Working through mutations in a two-helix minibinder against a phosphate transport regulator

The target is a phosphate transport regulator; the sequence shown may be one domain of it.

Target sequence: MASNRDFNYFKAFVELSGYSLKAAEILNNNLHNFNVNTIEEKVKEMHNVEHTADLEKHKVMNRLVKEFLPPIEREDIISITENIDDVIDSIEDVLIGIEIYNVQAIRPEIIKFTELIMNCCKSMNSALVEFEHFKKSKTLHDAIVEVNRLEEEGDALYINGVRNLYKTSKDPIELMVWTEIYRLLEKCCDSCEEVANNIENIVMKNS

Starting binder sequence: HDDSARRFSDDDDREIMYLLVRILFLLFLLRNNKGNGSRSPRIIRPIFGSLYFLFRRIKRRAKRYSDSDAALLTRRRRR

In silico complex, binder last:
């Protein structure tokens, strides 16, 4: 009570996106140093990040219920908040998939994918940092364009990964498991793009 | 023009349908694999995984609906 004055929704979006970068770092570190015997522990670590982010999401939603003068439409605050949460959930899904499908060895090209996911999260965060001052920002559009460009790289990594998978494997179980893991990886980039596109739409409505 | 709730519902519905089709195909493989006995665990694990993600998507859709309804209801009551 005494420590809070006015709630800043834009700074809350930046804080939420910070959890997405933390999740992406956990994913990347675990794939670089993959150990089947510790993956379950690492999934729990990832879930703690998701849980913390979910608590912050609920703070935003609870404050919005009582808000008389939101800085942008309530629907837009809800959708941005949900979009950022989807990024975090999608990153957690990759690590969960690796554990639950009992992956024993990492295909080497997915390390590039996790690095791309980190870059998507960084560019998304840059867009969210500029979002509070979108009417004056000279760099917001460039950050949005960069997220979209990185998502296109994700599409390419997905297509090339699946093509190589089908050239190098005849095991239908391996094909189904790894196709799904590639799909989960691509969803991370797509989710970042959804945040960026939503920001762009909000800016257009308020300009 | 496009409704944000409709876009979220369409994405969730596609993910749920994808997972249902995936589960059906894995069940078909399991049924056709019973003559090979020892390979069932390799098929069971992906079935379990697909079921887990299916429930995760359904839960997320339900939670998203609840949060959106509460926020929209508050706006209407202000009038």
């Amino acid at each position: 009570m005494a420590s809070n004055r006015d709630f800043n929704y834009f700074k809350a979006f930046v804080e939420l996106s910070g959890y997405s970068l933390k999740a992406a770092e956990i994913l990347n570190n675990n794939l670089h140093n993959f150990n089947v015997n510790t993956i379950e522990e690492k999934v729990k670590e990832m879930h703690n990040v998701e849980h913390t982010a979910d608590l912050e999401k609920h703070k935003v939603m609870n404050r919005l219920v009582k808000e008389f003068l939101p800085p942008i439409e309530r629907e837009d605050i809800i959708s941005i908040t949900e979009n950022i949460d989807d990024v975090i959930d999608s990153i957690e899904d990759v690590l969960i998939g690796i554990e639950i499908y009992n992956v024993q060895a990492i295909r080497p090209e997915i390390i590039k994918f996790t690095e791309l996911i980190m870059n998507c999260c960084k560019s998304m965060n840059s867009a969210l940092v500029e979002f509070e001052h979108f009417k004056k920002s000279k760099t917001l559009h460039d950050a949005i364009v960069e997220v979209n460009r990185l998502e296109e790289e994700g599409d390419a990594l997905y297509i090339n990964g699946v093509r190589n998978l089908y050239k190098t494997s005849k095991d239908p179980i391996e094909l189904m498991v790894w196709t799904e893991i590639y799909r989960l990886l691509e969803k991370c980039c797509d989710s970042c793009e959804e945040v960026a596109n939503n920001i762009e739409n909000i800016v257009m409505k308020n300009s | 023009h496009d409704d944000s709730a409709r876009r979220f519902s369409d994405d969730d519905d596609r993910e749920i349908m994808y997972l249902l089709v995936r589960i059906l195909f894995l069940l078909f493989l399991l049924r056709n694999n019973k003559g090979n006995g020892s390979r069932s665990p390799r098929i069971i694990r992906p079935i379990f995984g697909s079921l887990y993600f299916l429930f995760r998507r359904i839960k997320r859709r339900a939670k998203r609906y609840s949060d959106s309804d509460a926020a929209l209801l508050t706006r209407r009551r202000r009038r």

Every structure and every binding effect below is computed, by modelling each complex and scoring the modelled interface; nothing here has been measured.

The starting binder is the first baseline, and the first design carries p.Ser4Lys and p.Pro46Asn. Ser4, on the binder's first helix, has no steady contact with the target. Pro46, on the second helix, rests against the target's Val177. The pair is predicted to strengthen binding, so this design becomes the baseline. Lys4 now lies against the target's Ser79 and hydrogen-bonds to its Asn198, while Asn46 sits against Tyr101 instead of Val177. A likely reason is that the longer, polar lysine reaches target groups that serine could not, but the two mutations were made together and can't be credited separately.

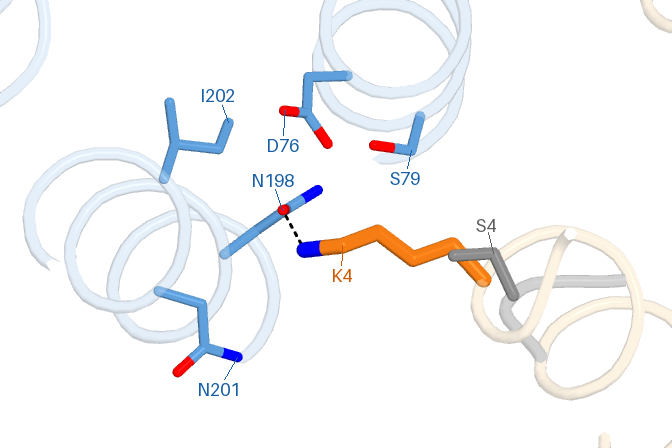
Close-up of p.Ser4Lys, with the old side chain in gray, the new one in orange, and the target's Asp76, Ser79, Asn198, Asn201 and Ile202 in blue. Dashes in these pictures mark polar contacts in a single prediction; the text follows the consensus of the predictions, so the two can differ.

Next come p.Arg22Thr and p.Arg78Ser. Arg22, on helix 1, uses its side chain to hydrogen-bond to the backbone of the target's Met176, and it also lies along Met176 and Glu180. Arg78, in the loop after helix 2, rests on the target's Phe68. Predicted affinity is much lower, and the baseline stays as it was. Thr22 keeps only some contact with Met176, and Ser78 makes little more than a graze against Arg74. Lys4 and Phe8 also lose contacts on the target. Threonine is probably too short to replace what arginine does at position 22, though the loop mutation may share the blame.

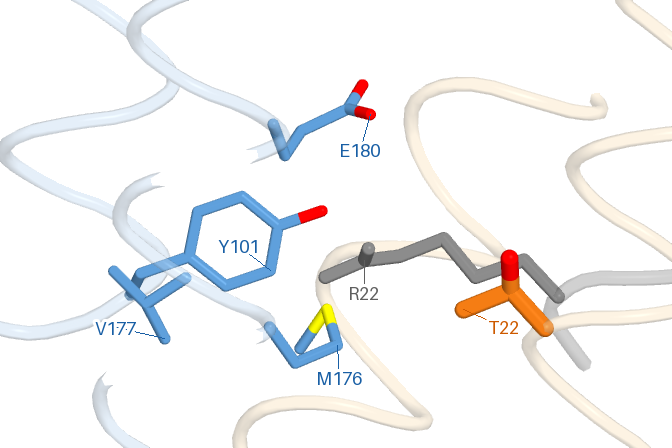
Close-up of p.Arg22Thr, with the target's Tyr101, Met176, Val177 and Glu180.

The next design has a single mutation, p.Leu19Tyr. Leu19 is on helix 1 and has no steady contact with the target. This one ranks higher than the baseline and replaces it. Tyr19 hydrogen-bonds to the target's Glu180 and Arg183 and lies against Glu180; the only loss is a contact between the binder's Arg39 and the target's Pro172. Since nothing else was changed, the gain belongs to this mutation. The inference is simple: leucine cannot hydrogen-bond through its side chain, and the tyrosine hydroxyl can, next to two charged target residues.

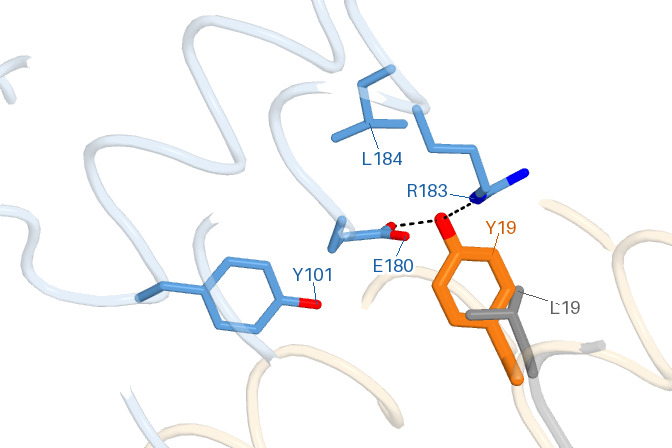
Close-up of p.Leu19Tyr, with the target's Tyr101, Glu180, Arg183 and Leu184.

p.Asp67Asn changes a helix 2 residue whose negative charge sits near the target's Glu82, which is also negative. You might expect relief from removing that clash. In fact the design scores about level with the baseline, which is kept. Asn67 does hydrogen-bond to Glu82, so the local contact looks friendlier, yet the prediction hardly moves. Perhaps the original repulsion was mild to begin with; the contacts alone don't settle it.

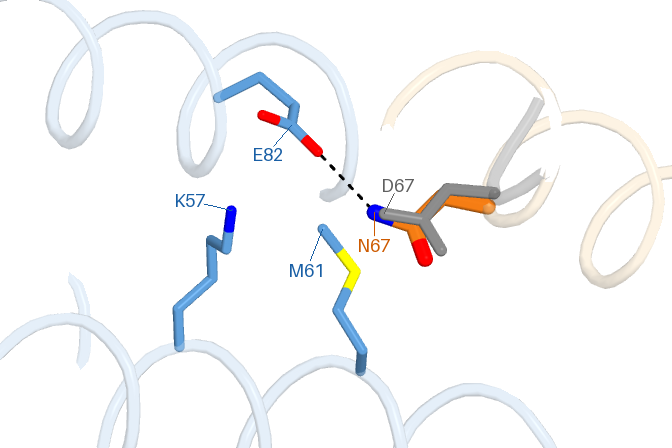
Close-up of p.Asp67Asn, with the target's Lys57, Met61 and Glu82.

p.Phe53Met and p.Arg57His are both on helix 2. Phe53 lies against the target's Asp93, Ile96, Gly97 and Tyr101, and Arg57 forms salt bridges with Asp89 and Asp93. The double mutation is predicted to be tolerated, with no real change, and the baseline stays. Met53 keeps contact with Asp93 and picks up Leu184, while His57 only just reaches Asp93. Elsewhere, the binder's Arg60 gains a salt bridge to Asp93. Methionine is still a sizeable nonpolar side chain, and the new Arg60 contact may offset the weaker one at 57, but this pair can't show how much each change matters.

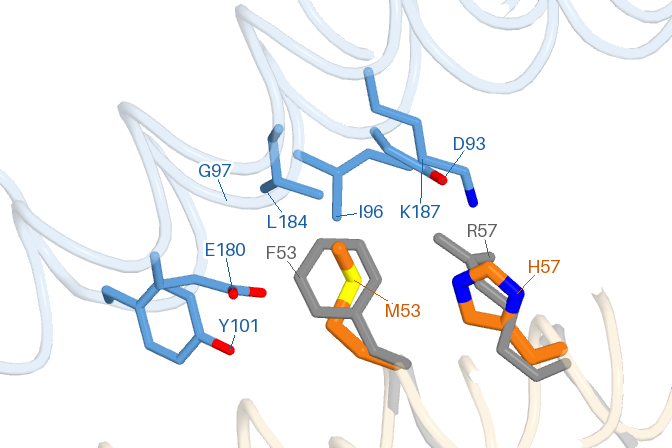
Close-up of p.Phe53Met and p.Arg57His, with the target's Asp93, Ile96, Gly97, Tyr101, Glu180, Leu184 and Lys187.

Now p.Tyr18Asp with p.Arg64Glu. Tyr18, on helix 1, hydrogen-bonds to the target's Glu180 and lies against Glu180 and Arg183. Arg64, on helix 2, forms salt bridges with Glu82 and Asp86. Together the mutations are predicted to be severely damaging, and the baseline is retained. Neither new residue has a steady contact with the target, and Lys4 loses its salt bridge to Asp76. The plain reading is charge: both mutations put an acid where the nearby target surface is already acidic. Which one does more harm is not resolved.

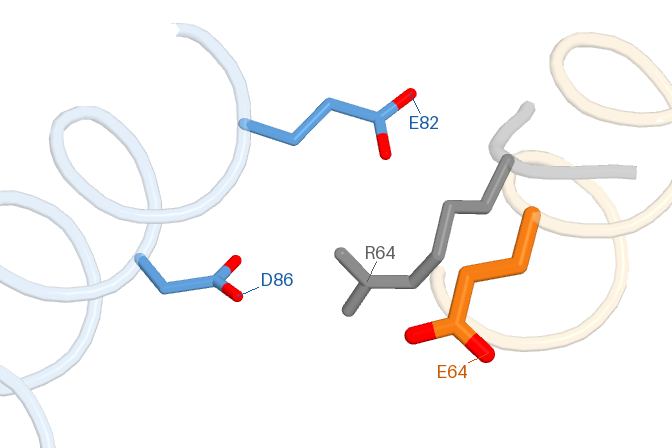
Close-up of p.Arg64Glu, with the target's Glu82 and Asp86.

The next design combines p.Phe8Tyr and p.Ser50Phe. Phe8, on helix 1, rests on the target's Ser79 and Glu82; Ser50, on helix 2, just touches Tyr101. This design scores below the baseline and is not carried forward. Tyr8 has no steady contact left. Phe50 does gain ground, lying against Tyr101, Met176 and Glu180, but Arg22 loses its hydrogen bond to the Met176 backbone and its contact with Glu180. One possibility is that the bulky phenylalanine disturbs Arg22's place, so that new contacts come at the cost of old ones.

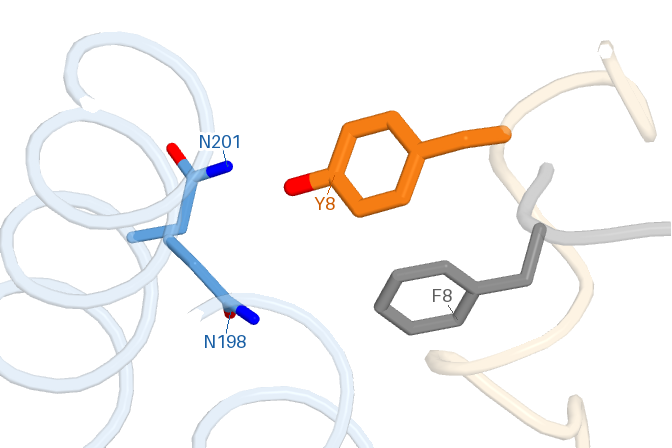
Close-up of p.Phe8Tyr, with the old binder laid onto the new pose and the target's Asn198 and Asn201 drawn.

p.Arg56Lys is a conservative swap on helix 2. Arg56 forms salt bridges with three target acids: Asp89, Glu92 and Asp93. Predicted affinity is essentially unchanged, and the baseline stays. Lys56 forms salt bridges with the same three acids. It seems that a long, positively charged side chain is enough here, whether it ends in a guanidinium or an amine.

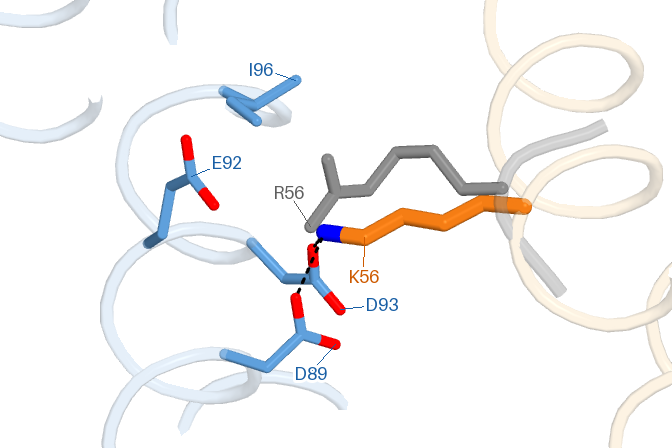
Close-up of p.Arg56Lys, with the target's Asp89, Glu92, Asp93 and Ile96.

p.Tyr18Val and p.Leu26Phe both fall on helix 1. Tyr18 has the Glu180 and Arg183 contacts described above, and Leu26 sits on the target's Met176. The design ranks on a par with the baseline, which doesn't change. Val18 keeps its contact with Arg183 but loses Glu180 altogether; Phe26 holds Met176 and adds Ile173. The larger aromatic at 26 may make up for what is lost at 18, although a pair of changes can't prove that.

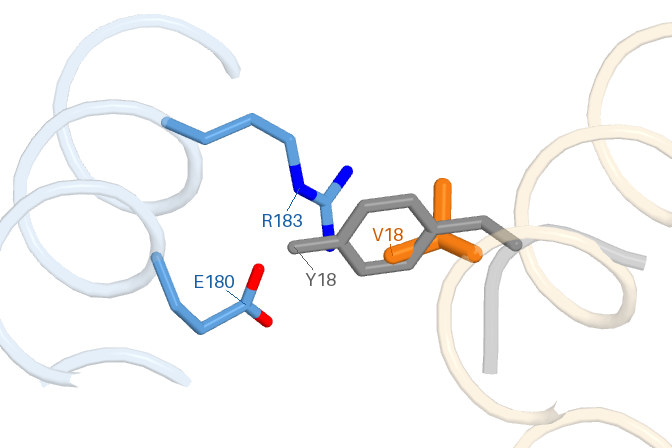
Close-up of p.Tyr18Val, with the target's Glu180 and Arg183.

Position 26 comes up again, this time alone, as p.Leu26Ile. The leucine's partner is the target's Met176. The swap is predicted to be neutral, and the baseline stands. Ile26 makes the same contact with Met176. Leucine and isoleucine are alike in size and both nonpolar, which probably explains why so little happens.

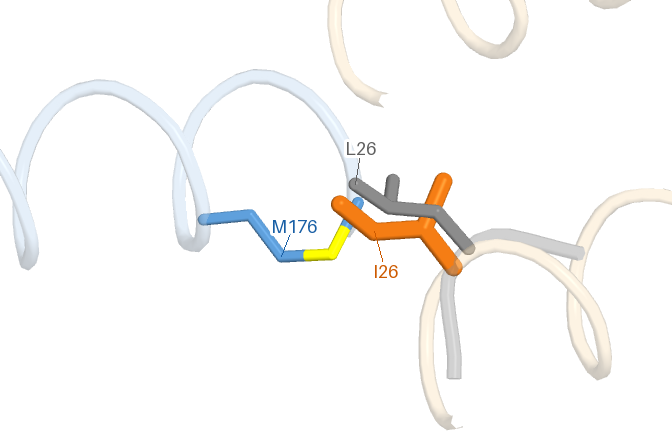
Close-up of p.Leu26Ile, with the target's Met176.

Position 67 also returns, with p.Asp67Glu. Asp67 is the helix 2 acid near the target's Glu82. Binding is again predicted to be about the same, and the mutation isn't kept. Glu67 forms a salt bridge with the target's Lys57 but stays close to Glu82. The longer acid probably gains an attraction while keeping a repulsion, which would fit a flat result.

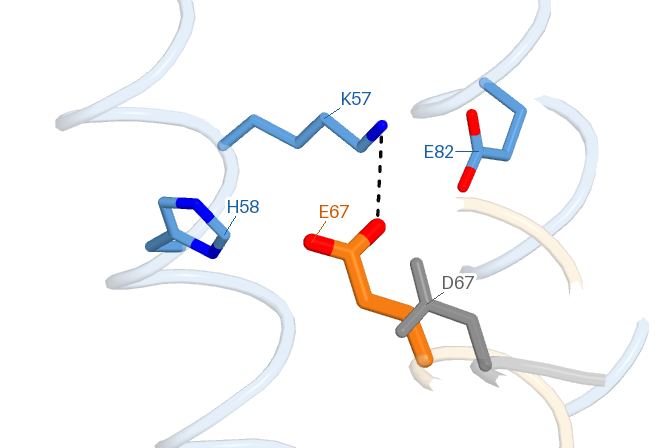
Close-up of p.Asp67Glu, with the target's Lys57, His58 and Glu82.

p.Glu15Asp and p.Arg22Ile are both on helix 1. Glu15 forms a salt bridge with the target's Arg183, and Arg22 has its hydrogen bond to the Met176 backbone plus contact with Met176 and Glu180. The pair is predicted to weaken binding, so the baseline holds. Asp15 keeps the salt bridge to Arg183 and adds one to Lys187, whereas Ile22 retains only Met176. That points toward position 22 as the weak spot, since isoleucine has no polar group to offer the backbone, but the pair doesn't isolate it.

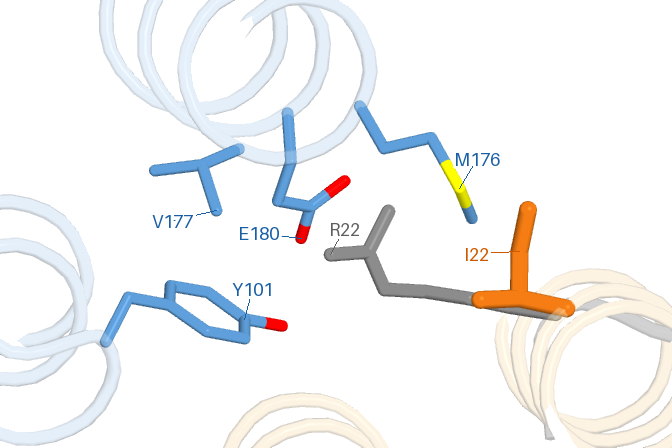
Close-up of p.Arg22Ile, with the target's Tyr101, Met176, Val177 and Glu180.

p.Arg56Phe and p.Arg64Ser change two helix 2 arginines. Arg56 bridges to Asp89, Glu92 and Asp93; Arg64 bridges to Glu82 and Asp86. Predicted affinity falls a long way, and the baseline is kept. Neither Phe56 nor Ser64 has a steady contact with the target. Both mutations remove a positive charge that faced acids, which is the likely cause. Lys56 was tolerated earlier, which fits the idea that charge matters at that position.

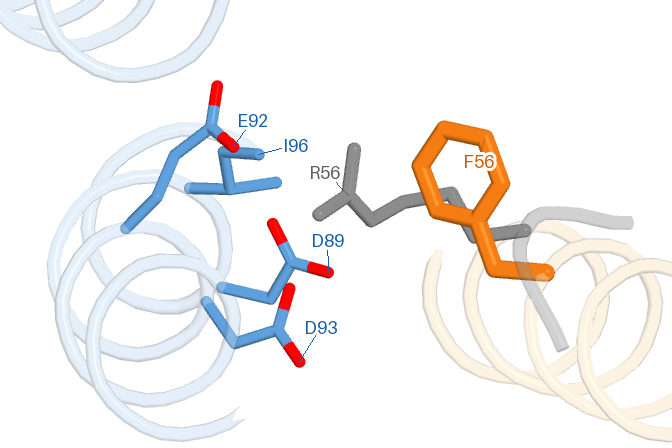
Close-up of p.Arg56Phe, with the target's Asp89, Glu92, Asp93 and Ile96.

p.Tyr52Asn and p.Phe53Ser shrink two neighboring aromatics on helix 2. Tyr52 lies against the target's Ile96 and Ile100, and Phe53 covers Asp93, Ile96, Gly97 and Tyr101. The result ranks far below the baseline, which remains in place. The model can't place this binder reliably, so there are no new contacts to interpret. Losing two large aromatic surfaces at once is a reasonable suspect.

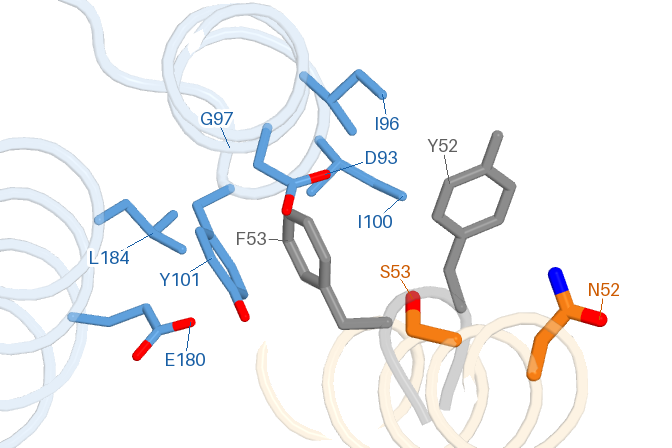
Close-up of p.Tyr52Asn and p.Phe53Ser, with the variant laid onto the earlier design's pose and the target's Asp93, Ile96, Gly97, Ile100, Tyr101, Glu180 and Leu184 drawn.

p.Glu15Val and p.Tyr18Phe return to helix 1. Glu15 has its salt bridge to Arg183, and Tyr18 its contacts with Glu180 and Arg183. The design scores below the baseline and is dropped. Val15 has no steady contact, and Phe18 keeps Arg183 but not the hydrogen bond to Glu180. Valine cannot form a salt bridge and phenylalanine has no hydroxyl, so either loss could contribute.

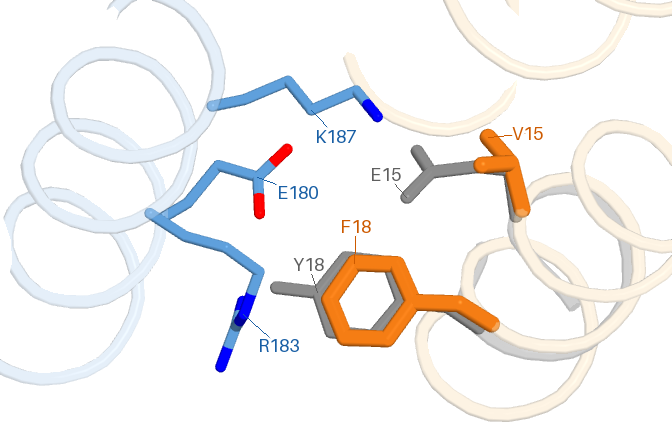
Close-up of p.Tyr18Phe and p.Glu15Val, with the target's Glu180, Arg183 and Lys187.

p.Arg22Leu and p.Phe25Leu sit close together on helix 1, and both old residues meet the target's Met176; Arg22 also reaches its backbone and Glu180. The double mutation is predicted to be highly damaging, and the baseline survives. Once more the modelled placement is too uncertain to read contacts from. Leucine gives up the charge at 22 and the aromatic ring at 25, but the model doesn't say which matters more.

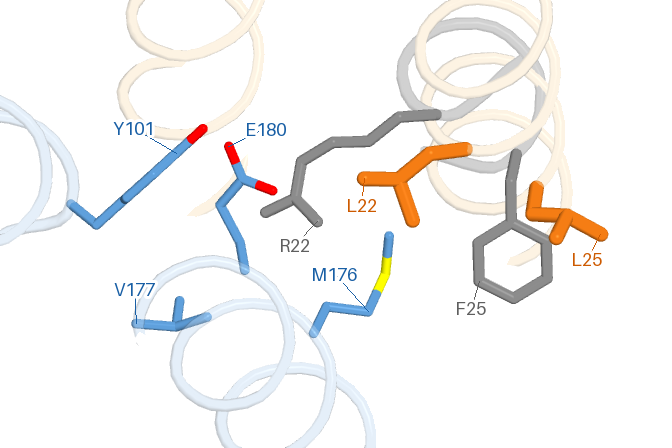
Close-up of p.Arg22Leu and p.Phe25Leu, with the variant laid onto the earlier design's pose and the target's Tyr101, Met176, Val177 and Glu180 drawn.

p.Tyr18His comes with p.Ala70Leu. Tyr18 has the Glu180 and Arg183 contacts already described; Ala70, on helix 2, has no steady target contact. The pair is predicted to be advantageous, and this design becomes the baseline. His18 hydrogen-bonds to both Glu180 and Arg183 and still lies against Arg183, while Leu70 only skims Asn62 and Val65. Arg7 also gains a salt bridge to Glu194. Histidine's polar ring suits this charged spot, so it may be the larger contributor, but the pair leaves that open.

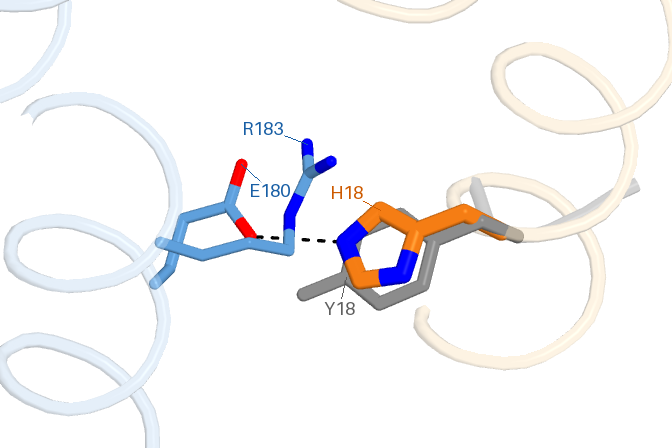
Close-up of p.Tyr18His, with the target's Glu180 and Arg183.

That design is the overall best. It carries p.Ser4Lys, p.Tyr18His, p.Leu19Tyr, p.Pro46Asn and p.Ala70Leu, and it ranks far above the starting binder by prediction.

Final binder sequence: HDDKARRFSDDDDREIMHYLVRILFLLFLLRNNKGNGSRSPRIIRNIFGSLYFLFRRIKRRAKRYSDSDLALLTRRRRR

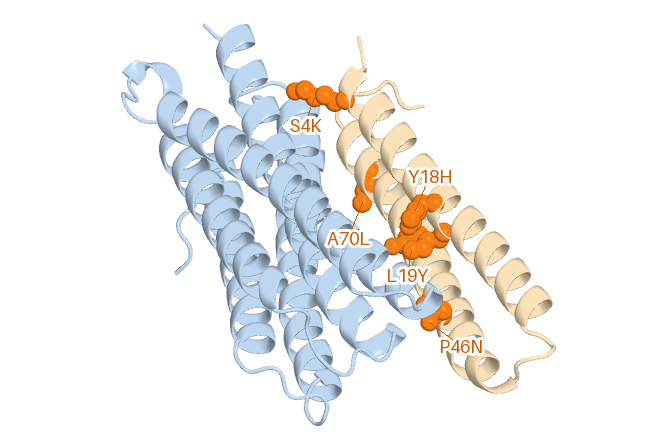
The whole final complex, with the target in pale blue, the binder in pale orange, and the side chains that differ from the start shown as orange spheres.

So what does this target want from a binder? The predictions favor positive charge on helix 2, facing the target's acids. At 56, lysine does as well as arginine, while phenylalanine appears only in a badly weakened pair. At 64, both glutamate and serine appear in badly weakened pairs, so keep arginine there. Not every arginine looks equally critical: histidine at 57 was tolerated alongside another change.

On helix 1, keep Arg22. Threonine, isoleucine and leucine all came with weaker predicted binding, though always beside a second mutation. Next to it, the target's Glu180 and Arg183 favor polar side chains that can hydrogen-bond. Tyrosine at 19 is the clearest case, because it was tested alone; histidine at 18 is promising but came with a partner. An acid at 18 is best avoided, and Glu15 is worth keeping for its salt bridge to Arg183.

The nonpolar patches want bulk. Keep Tyr52 and a large nonpolar residue at 53, where methionine was tolerated in a pair. Phe25 is also worth keeping, and position 26 accepts isoleucine readily. Be wary of adding bulk at 50 or a hydroxyl at 8, since that pair lost ground. Position 67 is forgiving, so it is a poor place to look for large gains.